# Nanobody design review: a polymerase beta nucleotidyltransferase domain

The target was a polymerase beta nucleotidyltransferase domain-containing protein from the PVC group, possibly a single domain of it.

Target sequence: MVKFVTERENEILQGVIKILKKDLAPRRIILFGSRAKGKFQKGSDFDFAVDLKKPDFNIERKIKEKIEAISGLYGVDVVYLKSVDEGFRKIVQKTGKVIYER

Starting nanobody, numbered sequentially: QVQLVESGGGLVQAGGSLRLSCAASGFTGIVWRMEWYRQAPGKEREGVAVVLRGGHGTRYADSVKGRFTISRDNAKNTVYLQMNSLKPEDTAVYYCNVNVIYEGGGYLNYWGQGTQVTVSA

All structures and binding effects here are computed estimates, and only experiments could confirm them.

## The flanks of CDR3

The first candidate made two CDR3 changes, G106D and N109K, where neither original residue had a steady contact with the target. The pair was predicted to be tolerated, with no clear gain, and the starting design remained the incumbent. D106 only grazed the target's K37 and K109 found no partner, so the new charges apparently had little to act on.

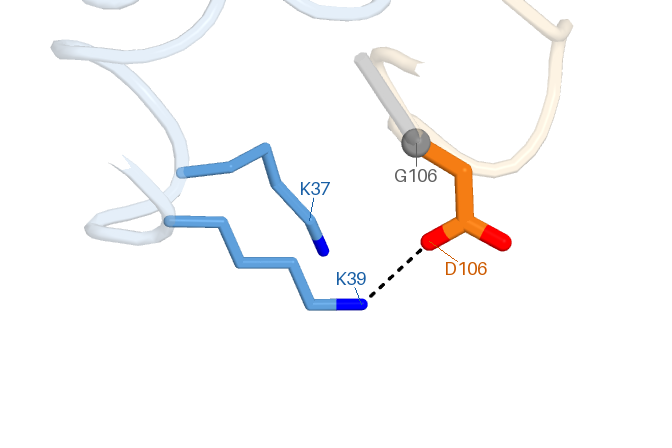
G106D with the target's K37 and K39; close-ups show the old side chain in gray, the new one in orange and target residues in blue. Here and below, any dashes link polar atoms that lie close in one sampled model; the description keeps to bonds found in a majority of the models.

N99K and Y107S followed, also in CDR3. N99 had made no lasting contact, while Y107 lay against the target's G33. The predicted effect was positive, and this candidate became the incumbent. K99 formed salt bridges with the target's D45 and D47, and S107 made a backbone hydrogen bond to the target's S34. The binder's R33 gave up its bridge to D47, and its E35 no longer sat close to the like-charged D45. A lysine suits such clustered carboxylates, though its share of the gain was not isolated.

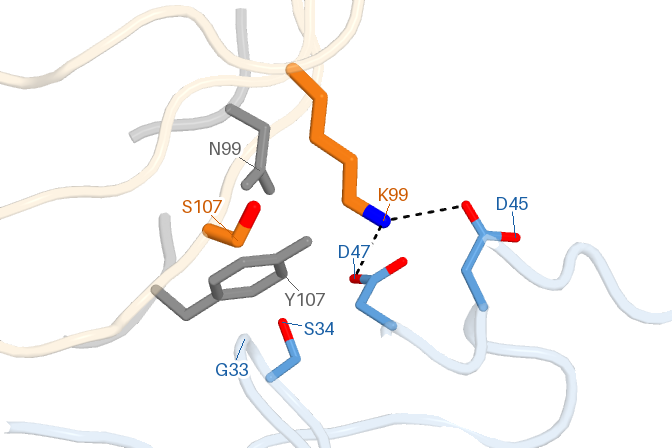
Y107S and N99K with the target's G33, S34, D45 and D47.

Y102N and S107L replaced a tyrosine that skimmed the target's I91 and the serine bonded to its S34. This candidate scored below the incumbent. N102 remained marginal, and L107 rested on the target's G33 and S34 without the hydrogen bond. The binder's K99 also lost its bridge to the target's D45, suggesting that the loop had shifted.

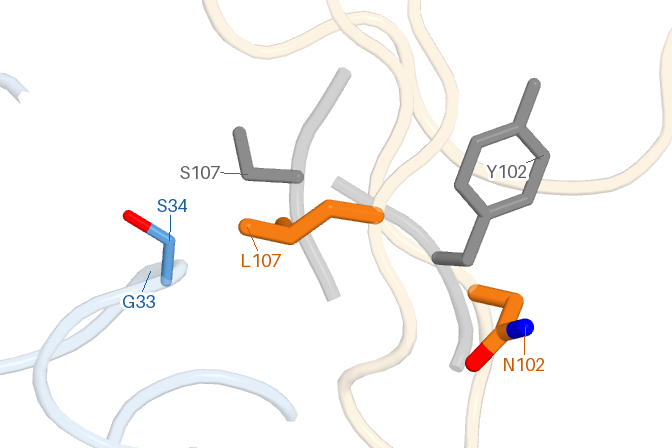
S107L and Y102N with the target's G33 and S34.

## CDR1, CDR2 and neighboring contacts

I30H changed a CDR1 residue lying against G87, F88 and I91 on a target helix, and L52I changed a CDR2 residue resting on the target's D77. Together they were computed to be strongly unfavorable. Both new residues kept those partners, but the binder's H56 and G57 lost hydrogen bonds to the target's Y80 and E60. A more polar ring on a hydrophobic surface, or earlier branching at position 52, may have unsettled CDR2.

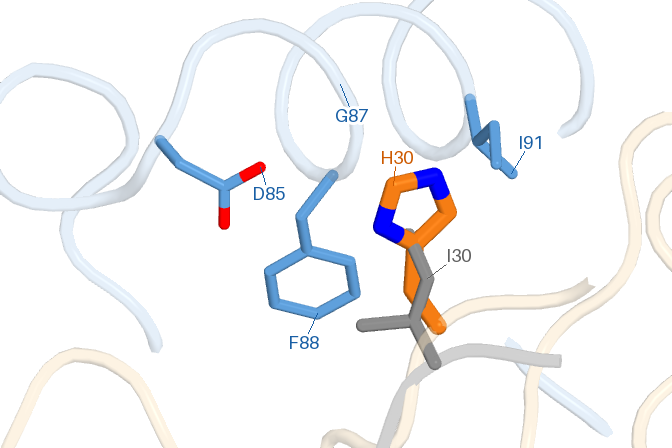
I30H with the target's D85, G87, F88 and I91.

L52M and S107T varied the leucine on the target's D77 and the serine at its S34. The predicted effect was negative. M52 held no steady contact, and T107 touched the target's G33 but lacked the bond to S34. Even these conservative changes removed interactions, and either could have caused the decline.

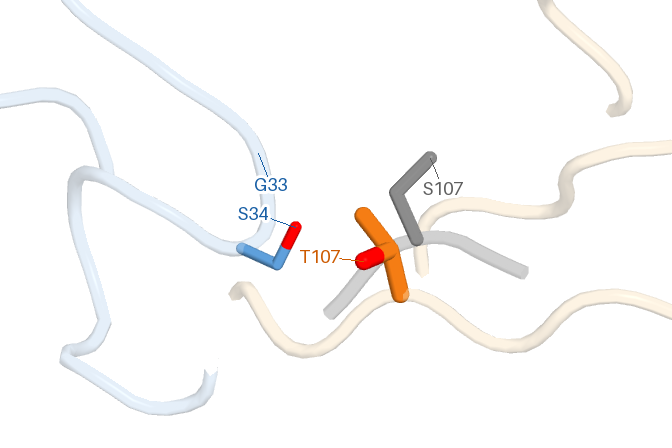
S107T with the target's G33 and S34.

I30V shortened the isoleucine on the target helix, while R53Y removed a CDR2 arginine that lay on the target's F88 and formed a salt bridge with its D85. The combination was predicted to be severely damaging. No reliable binding pose emerged, so blaming the lost charge or the smaller hydrophobic group would be conjecture.

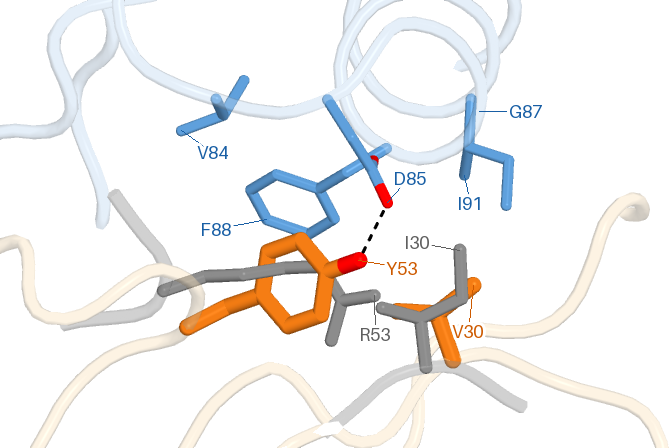
R53Y and I30V with the target's V84, D85, G87, F88 and I91.

I30L altered the same helix contact, alongside G105D at a CDR3 glycine that brushed the target's G33, S34, K37 and T95. The candidate scored far below the incumbent. L30 kept the target's F88 and I91 but lost G87, and D105 only grazed K37. The binder's W32 also came away from the target's D77 and V79, so the disturbance seemed to spread beyond the changed sites.

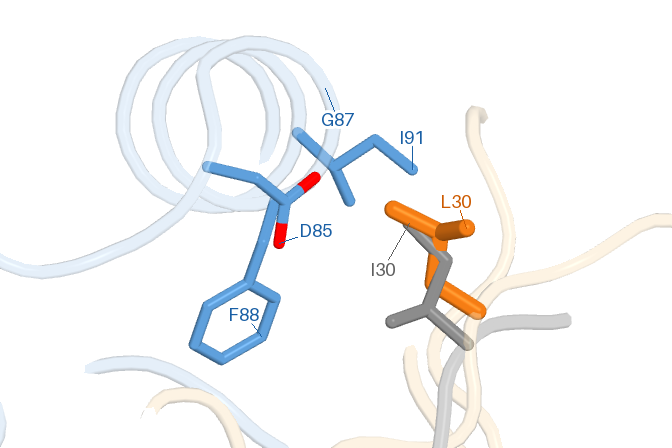
I30L with the target's D85, G87, F88 and I91.

R53E reversed the charge facing the target's D85, and S107K replaced the serine bonded to its S34. The predicted effect was strongly negative. E53 now sat against D85, carboxylate to carboxylate, and K107 found no partner. Repulsion was a likely contributor.

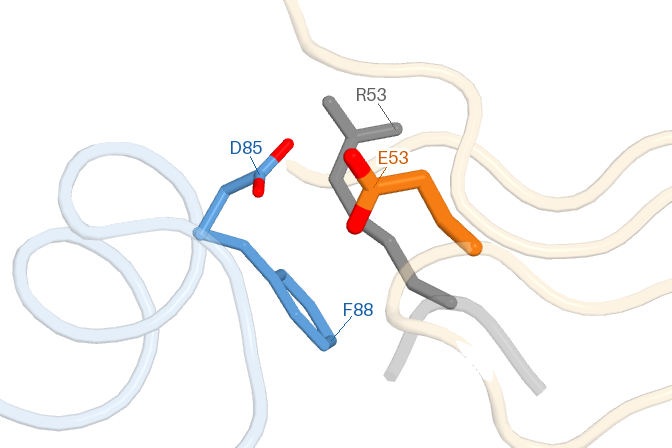
R53E with the target's D85 and F88.

G54W enlarged a CDR2 glycine that skimmed the target's S83 and V84, while K99F replaced the lysine bridging its D45 and D47. This pair was computed to be highly unfavorable, and the binder could not be placed with confidence. Phenylalanine cannot form those salt bridges and tryptophan may have crowded the target loop, but neither explanation could be checked.

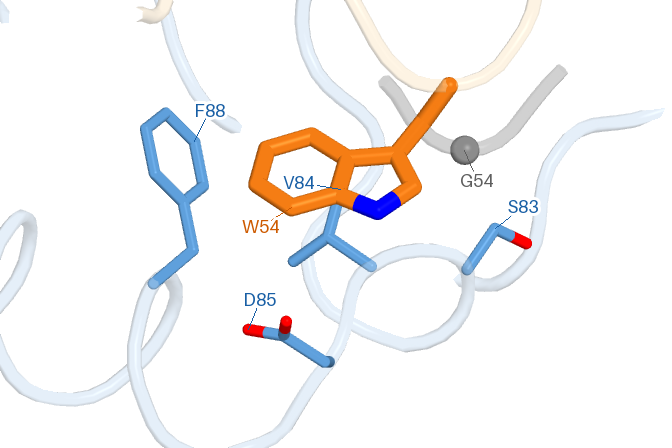
G54W with the target's S83, V84, D85 and F88.

## Around the target's I91 and D77

I101L and E103Y changed CDR3, where I101 sat against the target's F32, F88 and I91, and E103 lightly touched its I91 and T95. The candidate scored level with the incumbent and was not carried forward. L101 kept the same partners and added the target's V92, while Y103 settled on I91. The binder's I30 lost the target's G87. Leucine apparently filled this hydrophobic site adequately, but the extra contact brought no net benefit.

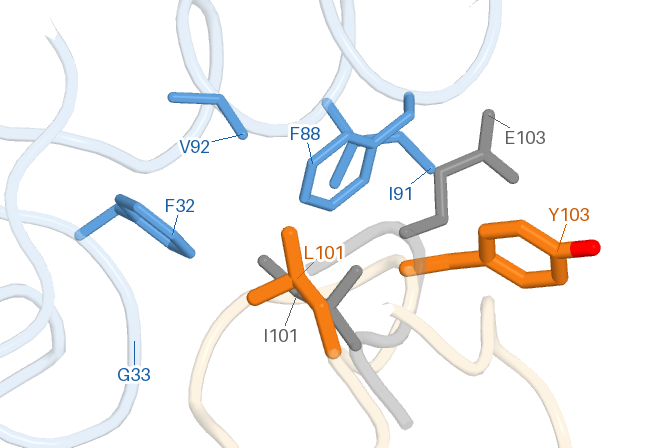
I101L and E103Y with the target's F32, G33, F88, I91 and V92.

I30V returned on the target helix, this time with G55S at a CDR2 glycine lacking steady contacts. The changes were predicted to be damaging. S55 gained a hydrogen bond to the target's E60, but V30 no longer reached G87, and the binder's H56 let go of the target's Y80. The new bond seemingly did not repay those losses.

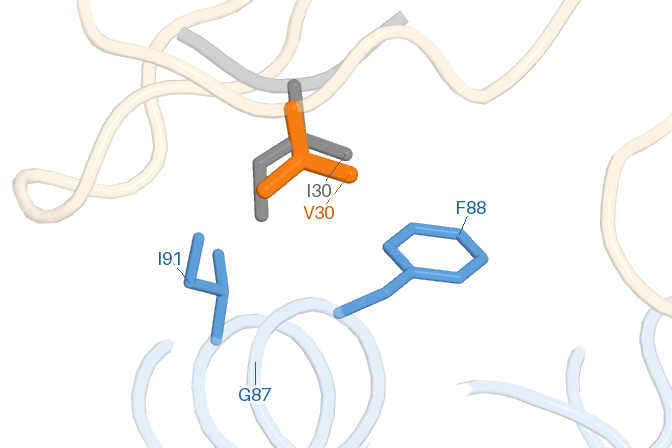
I30V with the target's G87, F88 and I91.

L52E replaced the leucine on the target's D77, and E103D shortened the glutamate near its I91 and T95. The predicted effect was sharply negative, with no trustworthy pose. An acid beside D77 would be expected to repel it, although that remained an inference.

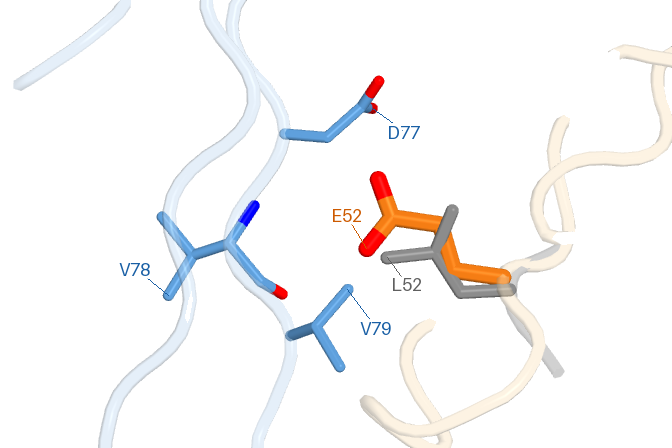
L52E, laid onto the earlier design's pose, with the target's D77, V78 and V79.

Y102I and G105V put branched side chains at CDR3 positions that had only light contacts, the former with the target's I91 and the latter around its K37 and T95. This candidate scored far below the incumbent and also lacked a dependable pose. The old contacts did not explain the result; the loop may have needed glycine's backbone freedom.

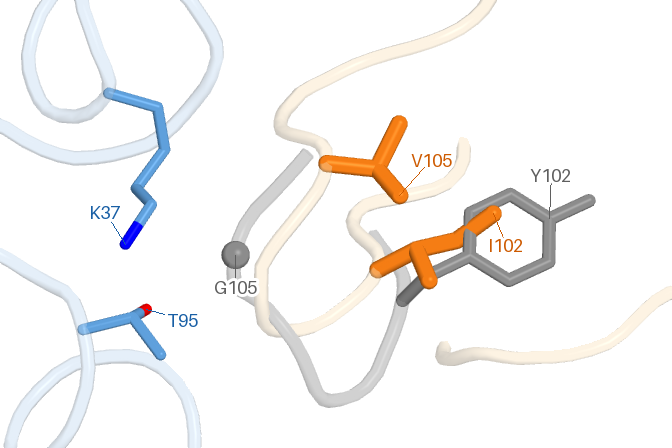
G105V and Y102I, laid onto the earlier design's pose, with the target's K37 and T95.

## The CDR3 tip and surrounding sites

G104D changed a glycine with a backbone hydrogen bond to the target's K37, and N109K was retried at the still unengaged asparagine. The pair was predicted to be advantageous and entered the incumbent. D104 preserved the backbone bond, while K109 formed a salt bridge with the target's D45, which the binder's R33 released. K109 had found no partner in the first candidate, so its role apparently depended on the surrounding sequence.

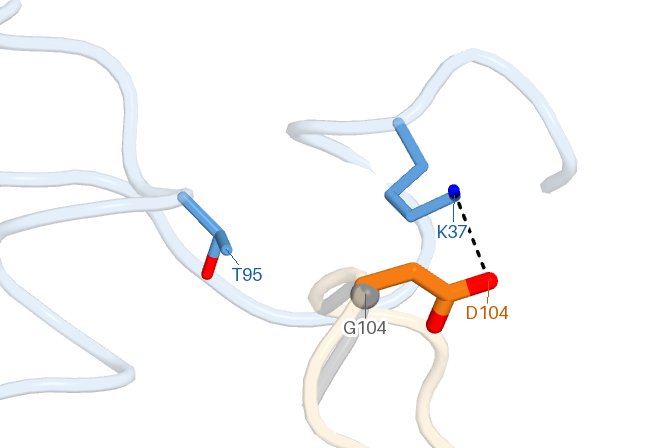
G104D with the target's K37 and T95.

V50T changed a CDR2 valine with no steady contact, and G106D revisited a glycine that grazed the target's K37. This combination was computed to be favorable and became the incumbent. T50 stayed out of contact, but D106 now made a salt bridge with the target's K39, and the binder's R33 regained D45. The intervening changes may have positioned D106 to reach K39, though an indirect contribution from T50 could not be excluded.

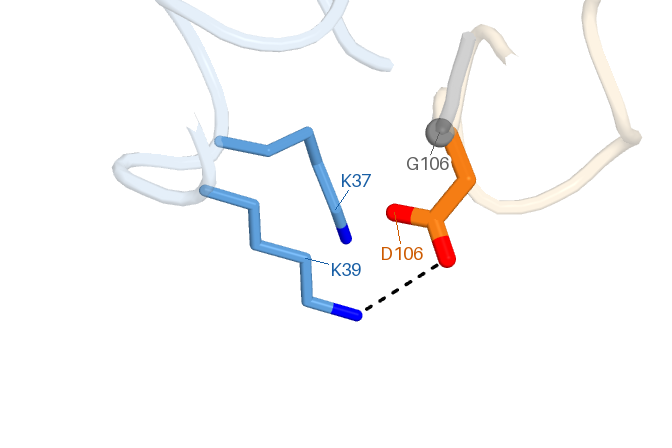
G106D with the target's K37 and K39.

I101A trimmed the side chain on the target's F32, F88 and I91, while G105M enlarged the glycine near its K37 and T95. The candidate was predicted to be very damaging. A101 retained only F88. M105 made a backbone bond to K37, but the binder's D104 lost its own. An underfilled hydrophobic site and a rearranged tip were both plausible causes.

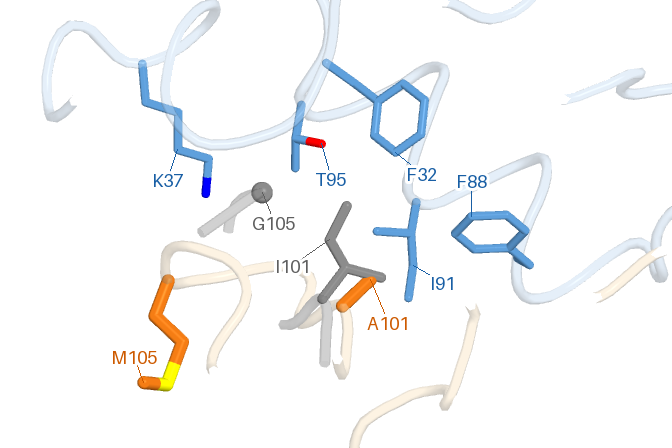
I101A and G105M with the target's F32, K37, F88, I91 and T95.

I30N and R53N placed amides at the helix contact and at the bridge to the target's D85. The result scored below the incumbent. N30 kept the target's F88 and I91 but lost G87, while N53 hydrogen-bonded to D85 and lay against the target's V84 and F88. Those neutral bonds may have partly replaced the salt bridge, since the decline was milder than in candidates carrying tyrosine or glutamate there, although the accompanying changes differed.

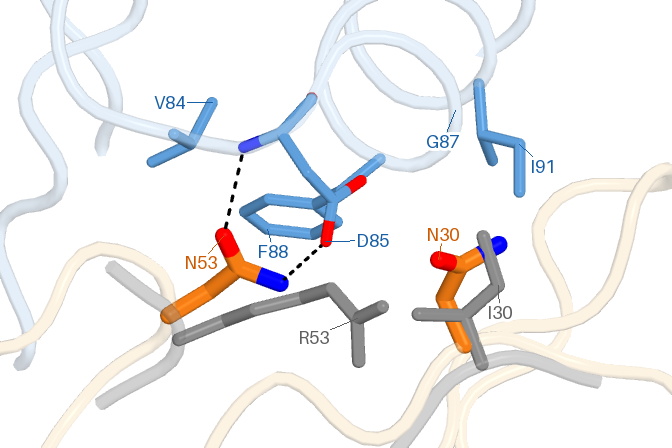
R53N and I30N with the target's V84, D85, G87, F88 and I91.

I101T introduced a hydroxyl against the target's F32, F88 and I91, and D104L replaced the aspartate whose backbone bonded to its K37. The predicted effect was heavily negative. L104 kept that bond, but T101 touched only F88, and the binder's W32 lost the target's F32 and D47. As with alanine, a short side chain at 101 probably left the site underfilled.

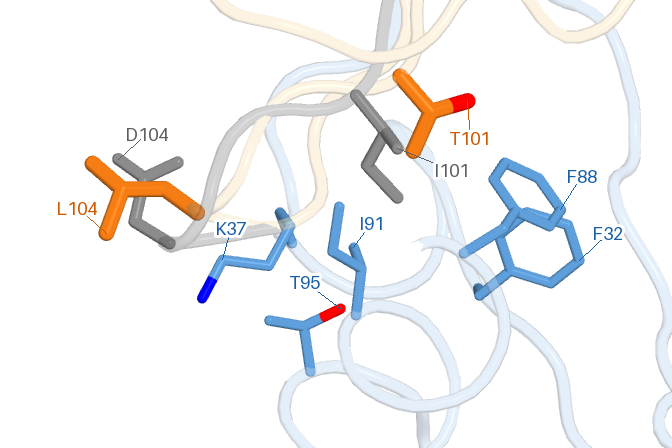
I101T and D104L with the target's F32, K37, F88, I91 and T95.

E103D and G105Q changed residues that both lightly touched the target's I91 and T95. They were computed to be strongly unfavorable. D103 gained a salt bridge with the target's K94 and a backbone bond to K37, while Q105 merely brushed K37. However, the binder's D104 lost its bond to K37, and its K99 lost a bridge to the target's D77. Every replacement of G105 had accompanied a large decline, suggesting a backbone or space constraint, though none was tested alone.

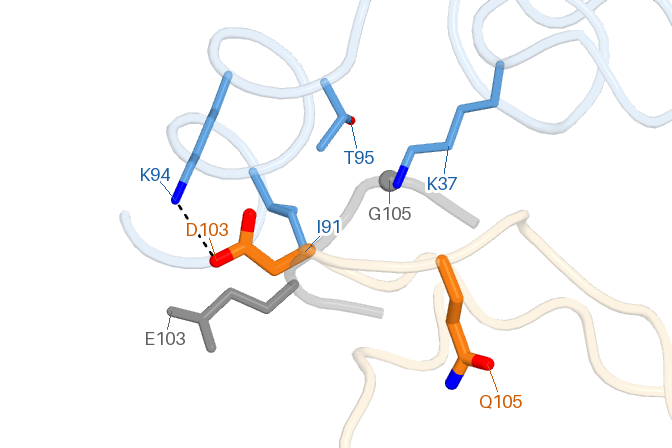
E103D and G105Q with the target's K37, I91, K94 and T95.

## What this target wants from a binder

The best design carried V50T, N99K, G104D, G106D, Y107S and N109K. It scored far above the start, with a confidently predicted interface.

Final nanobody: QVQLVESGGGLVQAGGSLRLSCAASGFTGIVWRMEWYRQAPGKEREGVATVLRGGHGTRYADSVKGRFTISRDNAKNTVYLQMNSLKPEDTAVYYCNVKVIYEDGDSLKYWGQGTQVTVSA

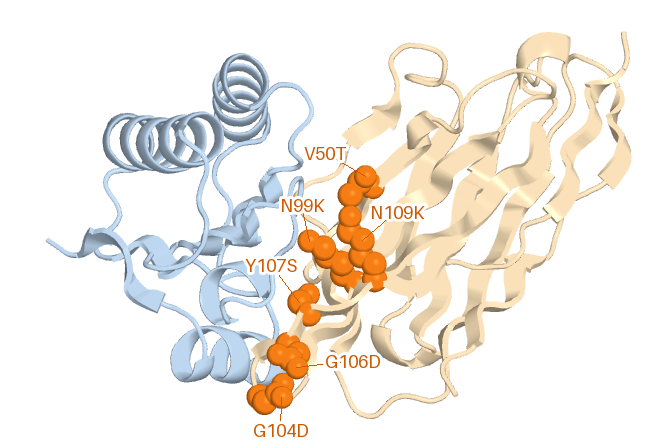
The final complex, with the target in pale blue, the binder in pale orange and side chains that differ from the start as orange spheres.

The predictions favored positive charge facing the target's D45, D47 and D77, supplied by the binder's R33, R59, K99 and K109, with R53 meeting the target's D85. Negative charge suited the CDR3 tip, where D106 paired with the target's K39 and D104 lay by its K37.

The target's hydrophobic F32, F88 and I91 called for substantial nonpolar side chains: isoleucine at binder position 30, the untested W32, and isoleucine or leucine at 101. In CDR2, the preferred designs kept L52 on the target's D77, H56 on its Y80 and G57 bonded to its E60. Glycine was favored at 105 and serine at 107.

The predictions argued against acids at binder positions 52 and 53, short side chains at 101, and replacing K99 or G105. Because changes came in pairs, each preference is an inference, and a new contact was not enough when established ones were lost with it.